Scientist: How does a small protein hold on to a surface where water-loving acidic groups lie beside an exposed, largely nonpolar loop? That is the problem at this site on a nucleotidyltransferase family protein from Eubacteriales.

The target sequence is: MSEEMKELYRQIAKIGRQYGAAKVVLYGSRARGDNRQRSDIDLAIYGIDDRGRQAQLAQAIEDLPTLLDFDLVFVRADTDPKLLQNIEKDGVSLMSKYEEKRDK

The starting minibinder is: PSEAERRQIRRQLEELFPLKEEYFAEEEAARKAELARAGSGEDREDIEELFARRERRAYAYFAMNREKLLAKL

A model of the two together, with the target as the first chain:
Amino acid sequence: MSEEMKELYRQIAKIGRQYGAAKVVLYGSRARGDNRQRSDIDLAIYGIDDRGRQAQLAQAIEDLPTLLDFDLVFVRADTDPKLLQNIEKDGVSLMSKYEEKRDK
Amino acid sequence: PSEAERRQIRRQLEELFPLKEEYFAEEEAARKAELARAGSGEDREDIEELFARRERRAYAYFAMNREKLLAKL
């Protein structure tokens, strides 16, 4: 993983904490390590149910200085169970309010 | 940094502007192609918003990389 990508993931984690997310999980090809260079960045965001805050967090992430696109999912009780299985199987936590370790 | 490293940084800095111009030329061509395919209606508005967001991020990306290179000199 490039230094540029490591810094981008750190900035995503910082934004997740700033907006009060319980957890931000990278999933999909980038989490598995089988991504293409231009693959989207797939993120699952837990613990934010307010639509205004969801929109603000999404804006902040989508404005990060990268040429890559983001695919954001705000996890809810009614989120597609198949998607949740994929996130649980492949996901890599970028931040969790339940852990003290931080990438800084 | 070494003299060789400074020369490499200066070359990267000099190449940044034409890379940026090439990127935006390709983006404009892609935007026009998507608009031509979509016709009228809500698909056009979604396409315009997508490319506007990509434009903002790309300007930020190129500005950030320029500042990082300058900081290394």
């Amino acid at each position: 993983m490039s230094e540029e990508m490591k810094e981008l993931y750190r900035q995503i984690a910082k934004i997740g904490r700033q907006y009060g997310a319980a957890k931000v999980v990278l999933y999909g090809s980038r989490a598995r390590g089988d991504n293409r260079q231009r693959s989207d960045i797939d993120l699952a965001i837990y613990g934010i149910d307010d639509r205004g805050r969801q929109a603000q967090l999404a804006q902040a992430i989508e404005d990060l200085p990268t040429l890559l696109d983001f695919d954001l999912v705000f996890v809810r009780a009614d989120t597609d169970p198949k998607l949740l299985q994929n996130i649980e199987k492949d996901g890599v936590s970028l931040m969790s309010k339940y852990e003290e370790k931080r990438d800084k | 940094p070494s003299e060789a490293e400074r020369r490499q940084i200066r070359r990267q800095l000099e190449e940044l502007f034409p890379l940026k111009e090439e990127y935006f030329a390709e983006e404009e061509a892609a935007r026009k192609a998507e608009l031509a395919r979509a016709g009228s209606g809500e698909d056009r508005e979604d396409i315009e918003e997508l490319f506007a967001r990509r434009e903002r991020r790309a300007y930020a990306y190129f500005a950030m990389n320029r500042e990082k290179l300058l900081a290394k000199l």

Colleague: It has to repay the cost of displacing water with interactions that fit in both shape and chemistry. All the structures and outcomes we discuss are computed, with no experiment behind them.

Scientist: The first mutant gives the binder lysine in place of Arg53, histidine in place of Arg54, serine in place of Ala58 and phenylalanine in place of Tyr61. What happens?

Colleague: These sit on the second helix, with unknown contacts because the starting design has no reliable placement on the target. The predicted effect is negative, so we keep the start. The mutant cannot be placed either, which leaves the reason open.

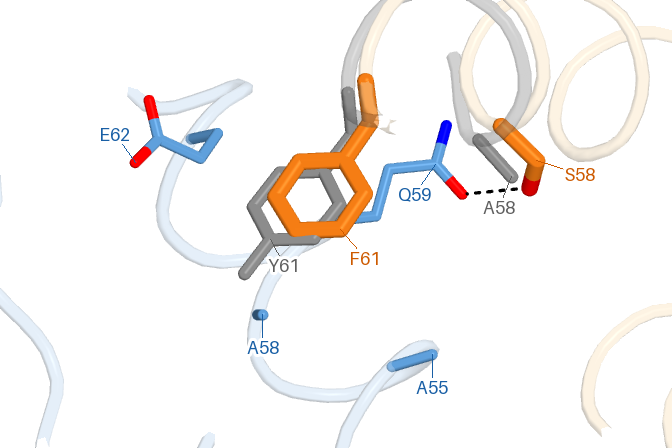
Binder Phe61 and Ser58 in an overlay near target Ala55, Ala58, Gln59 and Glu62, with old side chains gray, new ones orange and target residues blue. Here and below, any dashes link polar atoms that lie close in one sampled model; a bond that most other predictions lack is treated as absent in the text.

Scientist: What about aspartate in place of Tyr61 alone?

Colleague: That swaps an aromatic ring with no known partner for a short acid, and it is computed to be unfavorable. Again no trustworthy arrangement emerges to explain why.

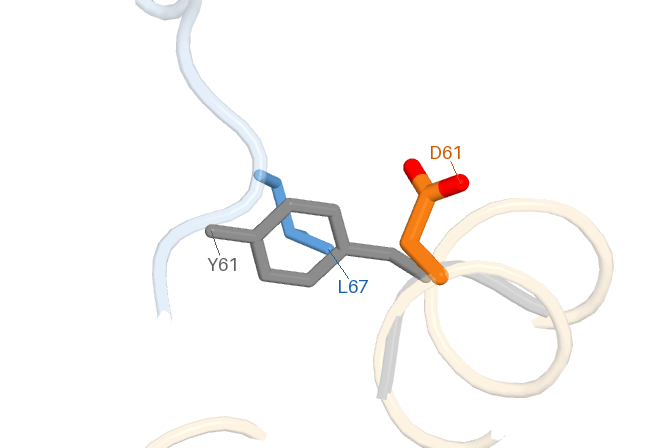
Aspartate in place of binder Tyr61, overlaid near target Leu67.

Scientist: And glutamine in place of Phe17, with tryptophan in place of Tyr23?

Colleague: Both are on the first helix, with no contacts we can assign. The modelled interaction gets far stronger, and this mutant becomes the running best. It now has a defined position, with Trp23 against the target's Leu67, while Gln17 makes no lasting contact. The broad indole ring plausibly covers the leucine well, though either mutation could contribute.

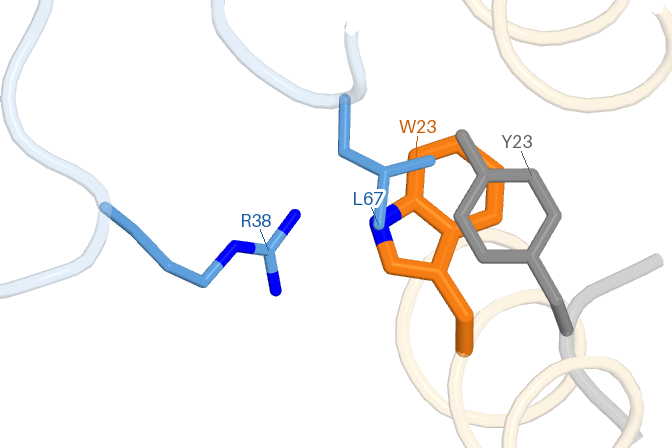
Tryptophan in place of binder Tyr23, with target Arg38 and Leu67.

Scientist: On that background, what about leucine in place of Arg54, tyrosine in place of Arg57, histidine in place of Ala58 and proline in place of Met64?

Colleague: Both arginines form salt bridges with the target's Asp69, and Arg57 also hydrogen-bonds to the target backbone at Glu62 and Leu68. Ala58 grazes target Thr66 and Leu67, and Met64 rests on target Pro65. This mutant is expected to be a much weaker binder and is dropped. Its placement becomes uncertain, perhaps because the charge pairs are gone and proline disrupts the second helix.

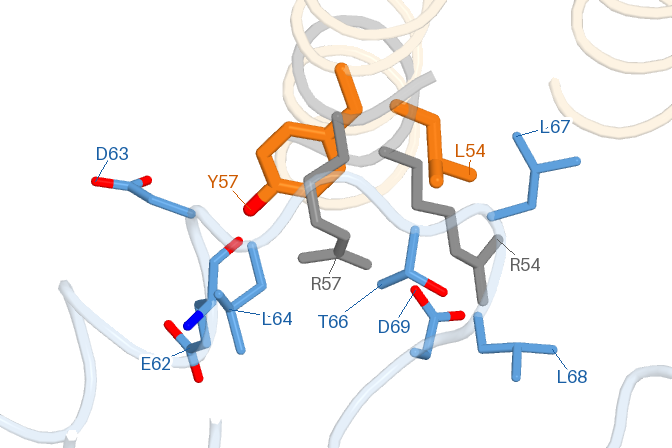
Tyrosine in place of binder Arg57 and leucine in place of Arg54, overlaid near target Glu62, Leu68 and Asp69.

Scientist: Suppose we take glutamate in place of both Gln8 and Gln12, phenylalanine in place of Trp23 and alanine in place of Arg66?

Colleague: Of these binder residues, only Trp23 consistently touches the target, at Leu67. The set is predicted to be harmful, so the running best stands. Phe23 still meets that leucine, and the others stay out of contact. A smaller ring may cover it less well, but the added negative charge could also matter near an acidic site.

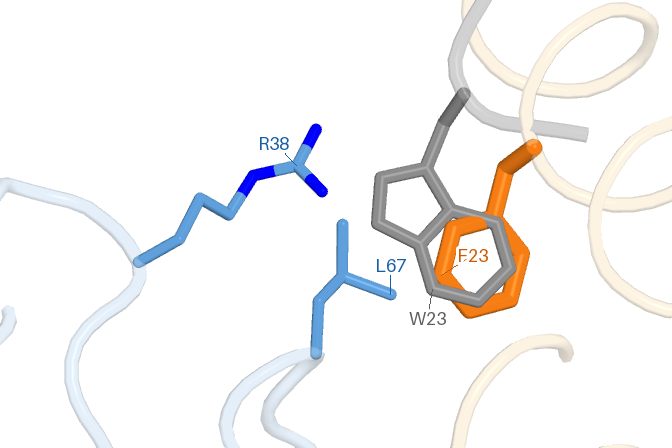
Phenylalanine in place of binder Trp23, with target Arg38 and Leu67.

Scientist: How does tyrosine in place of Arg53 fare with arginine in place of Tyr61?

Colleague: Arg53 only brushes the target's Glu62. Tyr61 hydrogen-bonds to target Glu4 and lies against it and the loop residues Pro65, Thr66 and Leu67. The pair is computed to be strongly unfavorable and is set aside. No dependable binding geometry remains. Losing the ring that spans the loop seems the likelier cause, although this mutant does not isolate it.

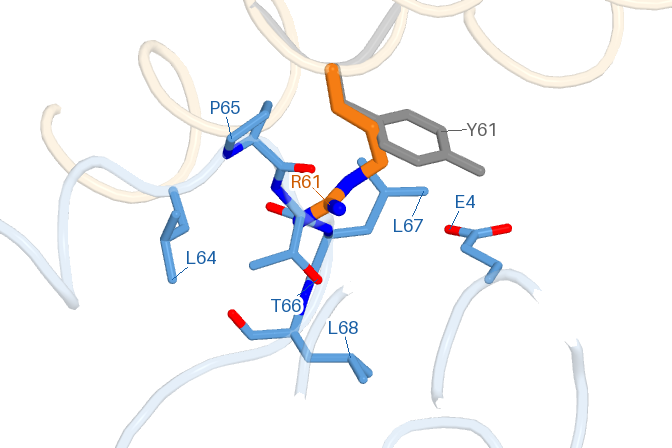
Arginine in place of binder Tyr61, overlaid near target Glu4, Pro65, Thr66 and Leu67.

Scientist: What does arginine in place of Pro18 do?

Colleague: Pro18 is in the binder's first helix and has no regular target partner. The predicted effect is positive, and we carry it forward. Arg18 has no partner either, but binder Arg57 gains contact with target Thr66. Proline lacks the backbone hydrogen that helices use for bonding, so replacing it may steady the fold. The positive charge might help too.

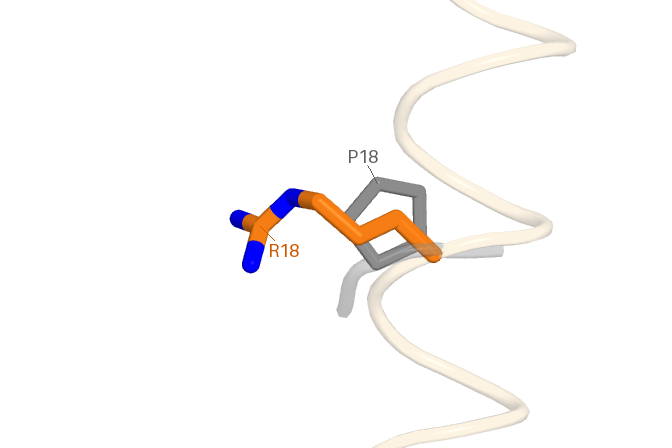
Arginine in place of binder Pro18, with no target residue close enough to draw.

Scientist: And phenylalanine in place of Leu50?

Colleague: Leu50, on the second helix, makes no persistent target contact. The modelled interaction gets weaker, so leucine stays. The new ring just reaches the target's Asp69, and probably offers little to a carboxylate that prefers water or a positive partner.

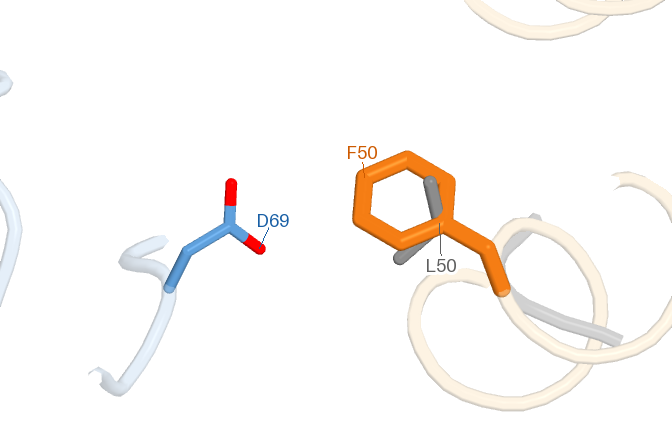
Phenylalanine in place of binder Leu50, with target Asp69.

Scientist: What about glutamate in place of Gln17 and leucine in place of Lys32?

Colleague: Neither first-helix residue engages the target. The pair is predicted to be harmless but brings no clear gain, and we leave it behind. The replacements also stay out of contact, which may explain the tolerance.

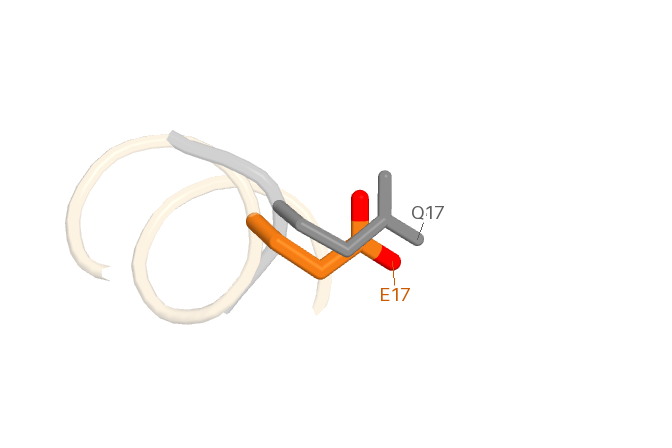
Glutamate in place of binder Gln17, with no target residue in drawing range.

Scientist: Take tyrosine in place of Arg54, glutamate in place of Arg56, leucine in place of Tyr61 and glutamine in place of Met64. What follows?

Colleague: Arg54 and Arg56 pair with the target's Asp69 and Asp63, respectively. Tyr61 spans target Glu4 and the loop, where Met64 meets Pro65. The predicted effect is strongly negative, and nothing is kept. The binder has no clear placement, plausibly because an acid now stands where an aspartate's partner was, while other charge and loop contacts change too.

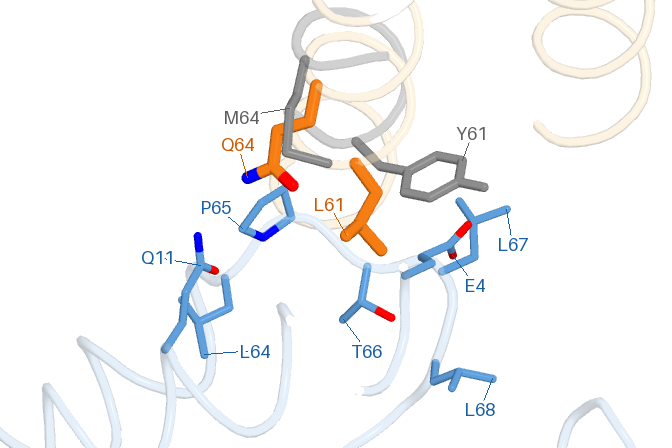
Leucine in place of binder Tyr61 and glutamine in place of Met64, overlaid near target Glu4, Pro65 and Leu67.

Scientist: How about isoleucine in place of Ala60?

Colleague: That second-helix alanine sits against the target's Pro65. The mutant is expected to be a far weaker binder, so alanine remains. Ile60 still touches the proline, but binder Arg57 loses its contact with target Thr66. I infer that space is tight, and that the branched side chain nudges the helix out of its fit.

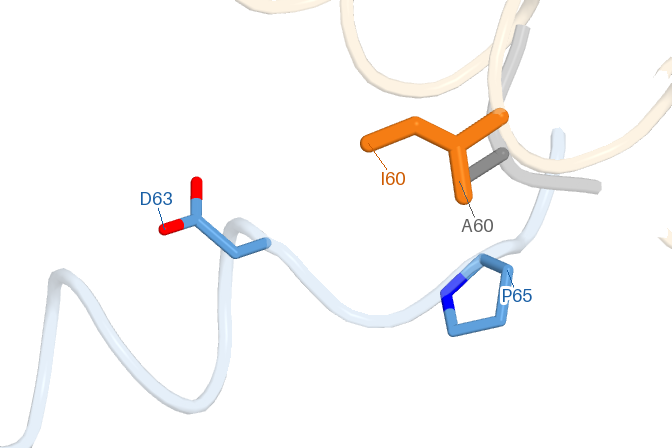
Isoleucine in place of binder Ala60, with target Asp63 and Pro65.

Scientist: What comes of glutamate in place of Ala30, alanine in place of Arg53, arginine in place of Glu55 and arginine in place of Lys68?

Colleague: Among these binder residues, only Arg53 has a steady partner, now lying against the target's Glu62 in a salt bridge. The combination is computed to be favorable and becomes the running best. None of the new residues holds a target contact, so the contacts do not explain the gain. The bridge is evidently dispensable here, and changes in helix stability or charge distribution may offset its loss.

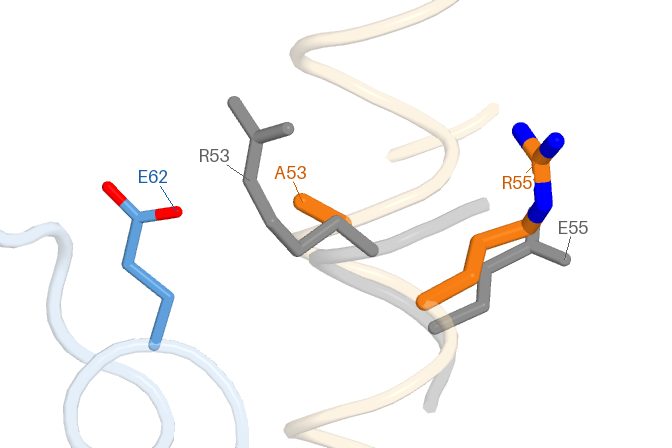
Alanine in place of binder Arg53 and arginine in place of Glu55, with target Glu62.

Scientist: And tyrosine in place of Trp23, aspartate in place of Glu30, and histidine in place of both Arg56 and Arg57?

Colleague: Trp23 covers target Leu67, Glu30 has no target partner, and Arg56 pairs with target Asp63. Arg57 has its backbone hydrogen bonds and its bridge to target Asp69, and also lies against target Glu62, Asp63, Thr66 and Phe70. The modelled interaction gets much weaker, and the mutant is discarded. It has no convincing position on the target. Histidine is shorter than arginine and mostly neutral, so it probably cannot sustain those bridges, though the other mutations may share the blame.

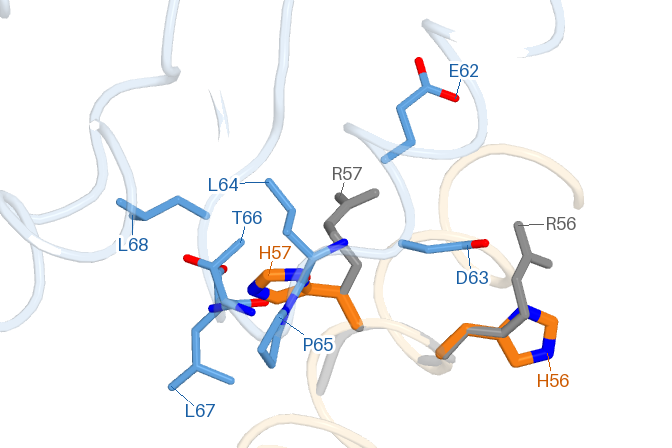
Histidine in place of binder Arg56 and Arg57, overlaid near the target stretch from Glu62 to Leu68.

Scientist: What if the only mutation is histidine in place of Tyr61?

Colleague: Tyr61 still bonds to the target's Glu4 and covers its Pro65, Thr66 and Leu67. The swap is predicted to be very harmful, so tyrosine stays. The binder can no longer be placed reliably. Histidine is also aromatic and can hydrogen-bond, which suggests that tyrosine's longer reach and larger nonpolar face are what count.

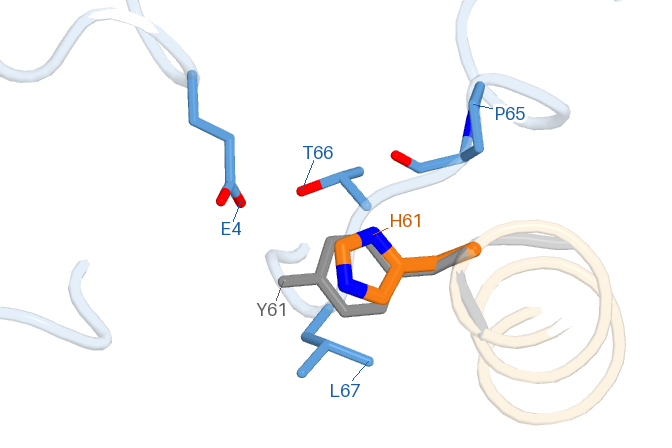
Histidine in place of binder Tyr61, overlaid near target Glu4, Pro65, Thr66 and Leu67.

Scientist: Consider glutamine in place of Arg54, lysine in place of Ala60, phenylalanine in place of Tyr61 and methionine in place of Phe62. How does that compare?

Colleague: On the target, Arg54 meets Asp69, Ala60 meets Pro65, Tyr61 meets Glu4 and the loop, and Phe62 meets Leu67. The set is computed to be highly unfavorable and is not adopted. Its contacts are too uncertain to assign. Glutamine lacks the charge, lysine may crowd the proline, phenylalanine lacks the hydroxyl and methionine lacks the ring, so any could contribute.

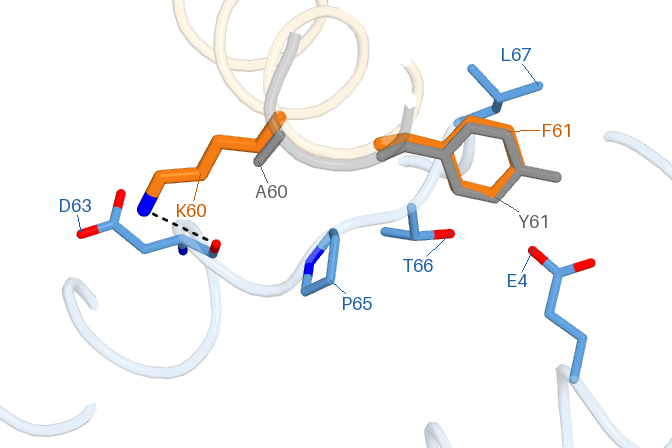
Phenylalanine in place of binder Tyr61 and lysine in place of Ala60, with target Glu4, Asp63, Pro65, Thr66 and Leu67.

Scientist: And proline in place of Glu3?

Colleague: Glu3 lies at the start of the binder's first helix, without a stable target contact. The predicted effect is about neutral, and the running best is unchanged. Pro3 makes no lasting contact either, and is probably tolerated because a helix's first turn does not need its missing backbone hydrogen.

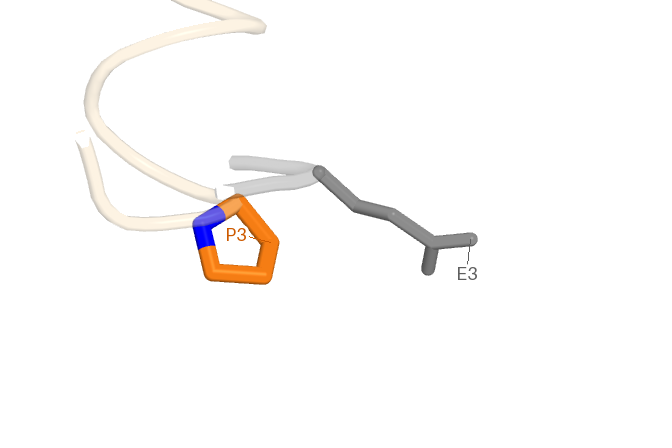
Proline in place of binder Glu3, with no target residue near enough to show.

Scientist: Which design comes out best overall?

Colleague: The one carrying Gln17, Arg18, Trp23, Glu30, Ala53, Arg55 and Arg68. It is expected to be a far stronger binder than the start, and its interface is predicted with confidence.

Its sequence is: PSEAERRQIRRQLEELQRLKEEWFAEEEAERKAELARAGSGEDREDIEELFAARRRRAYAYFAMNRERLLAKL

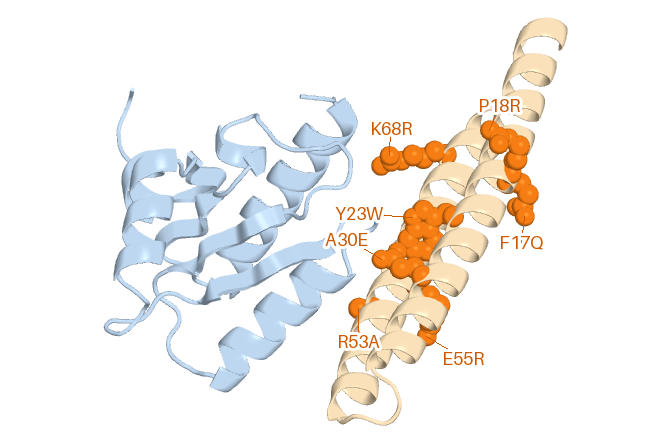
The whole final complex, with the target pale blue, the binder pale orange and side chains that differ from the start as orange spheres.

Scientist: So what does this target want from a binder?

Colleague: The predictions favor nonpolar cover for its loop and arginines for the neighboring acids. Binder Trp23 and Phe62 put aromatic rings against target Leu67, while a small Ala60 and a flexible Met64 meet target Pro65. Tyr61 spans the loop and hydrogen-bonds to target Glu4. Arg54 and Arg57 pair with target Asp69, Arg56 pairs with target Asp63, and Arg57 also holds the target backbone.

Single mutations make the clearest case for keeping Tyr61 and Ala60, while support for the other interface positions comes from contacts and combined mutations. The predictions argue against bulk at binder position 60, a ring at position 50 and, less directly, removing those three arginines. Away from the interface, they favor arginine over proline at position 18, within the first helix.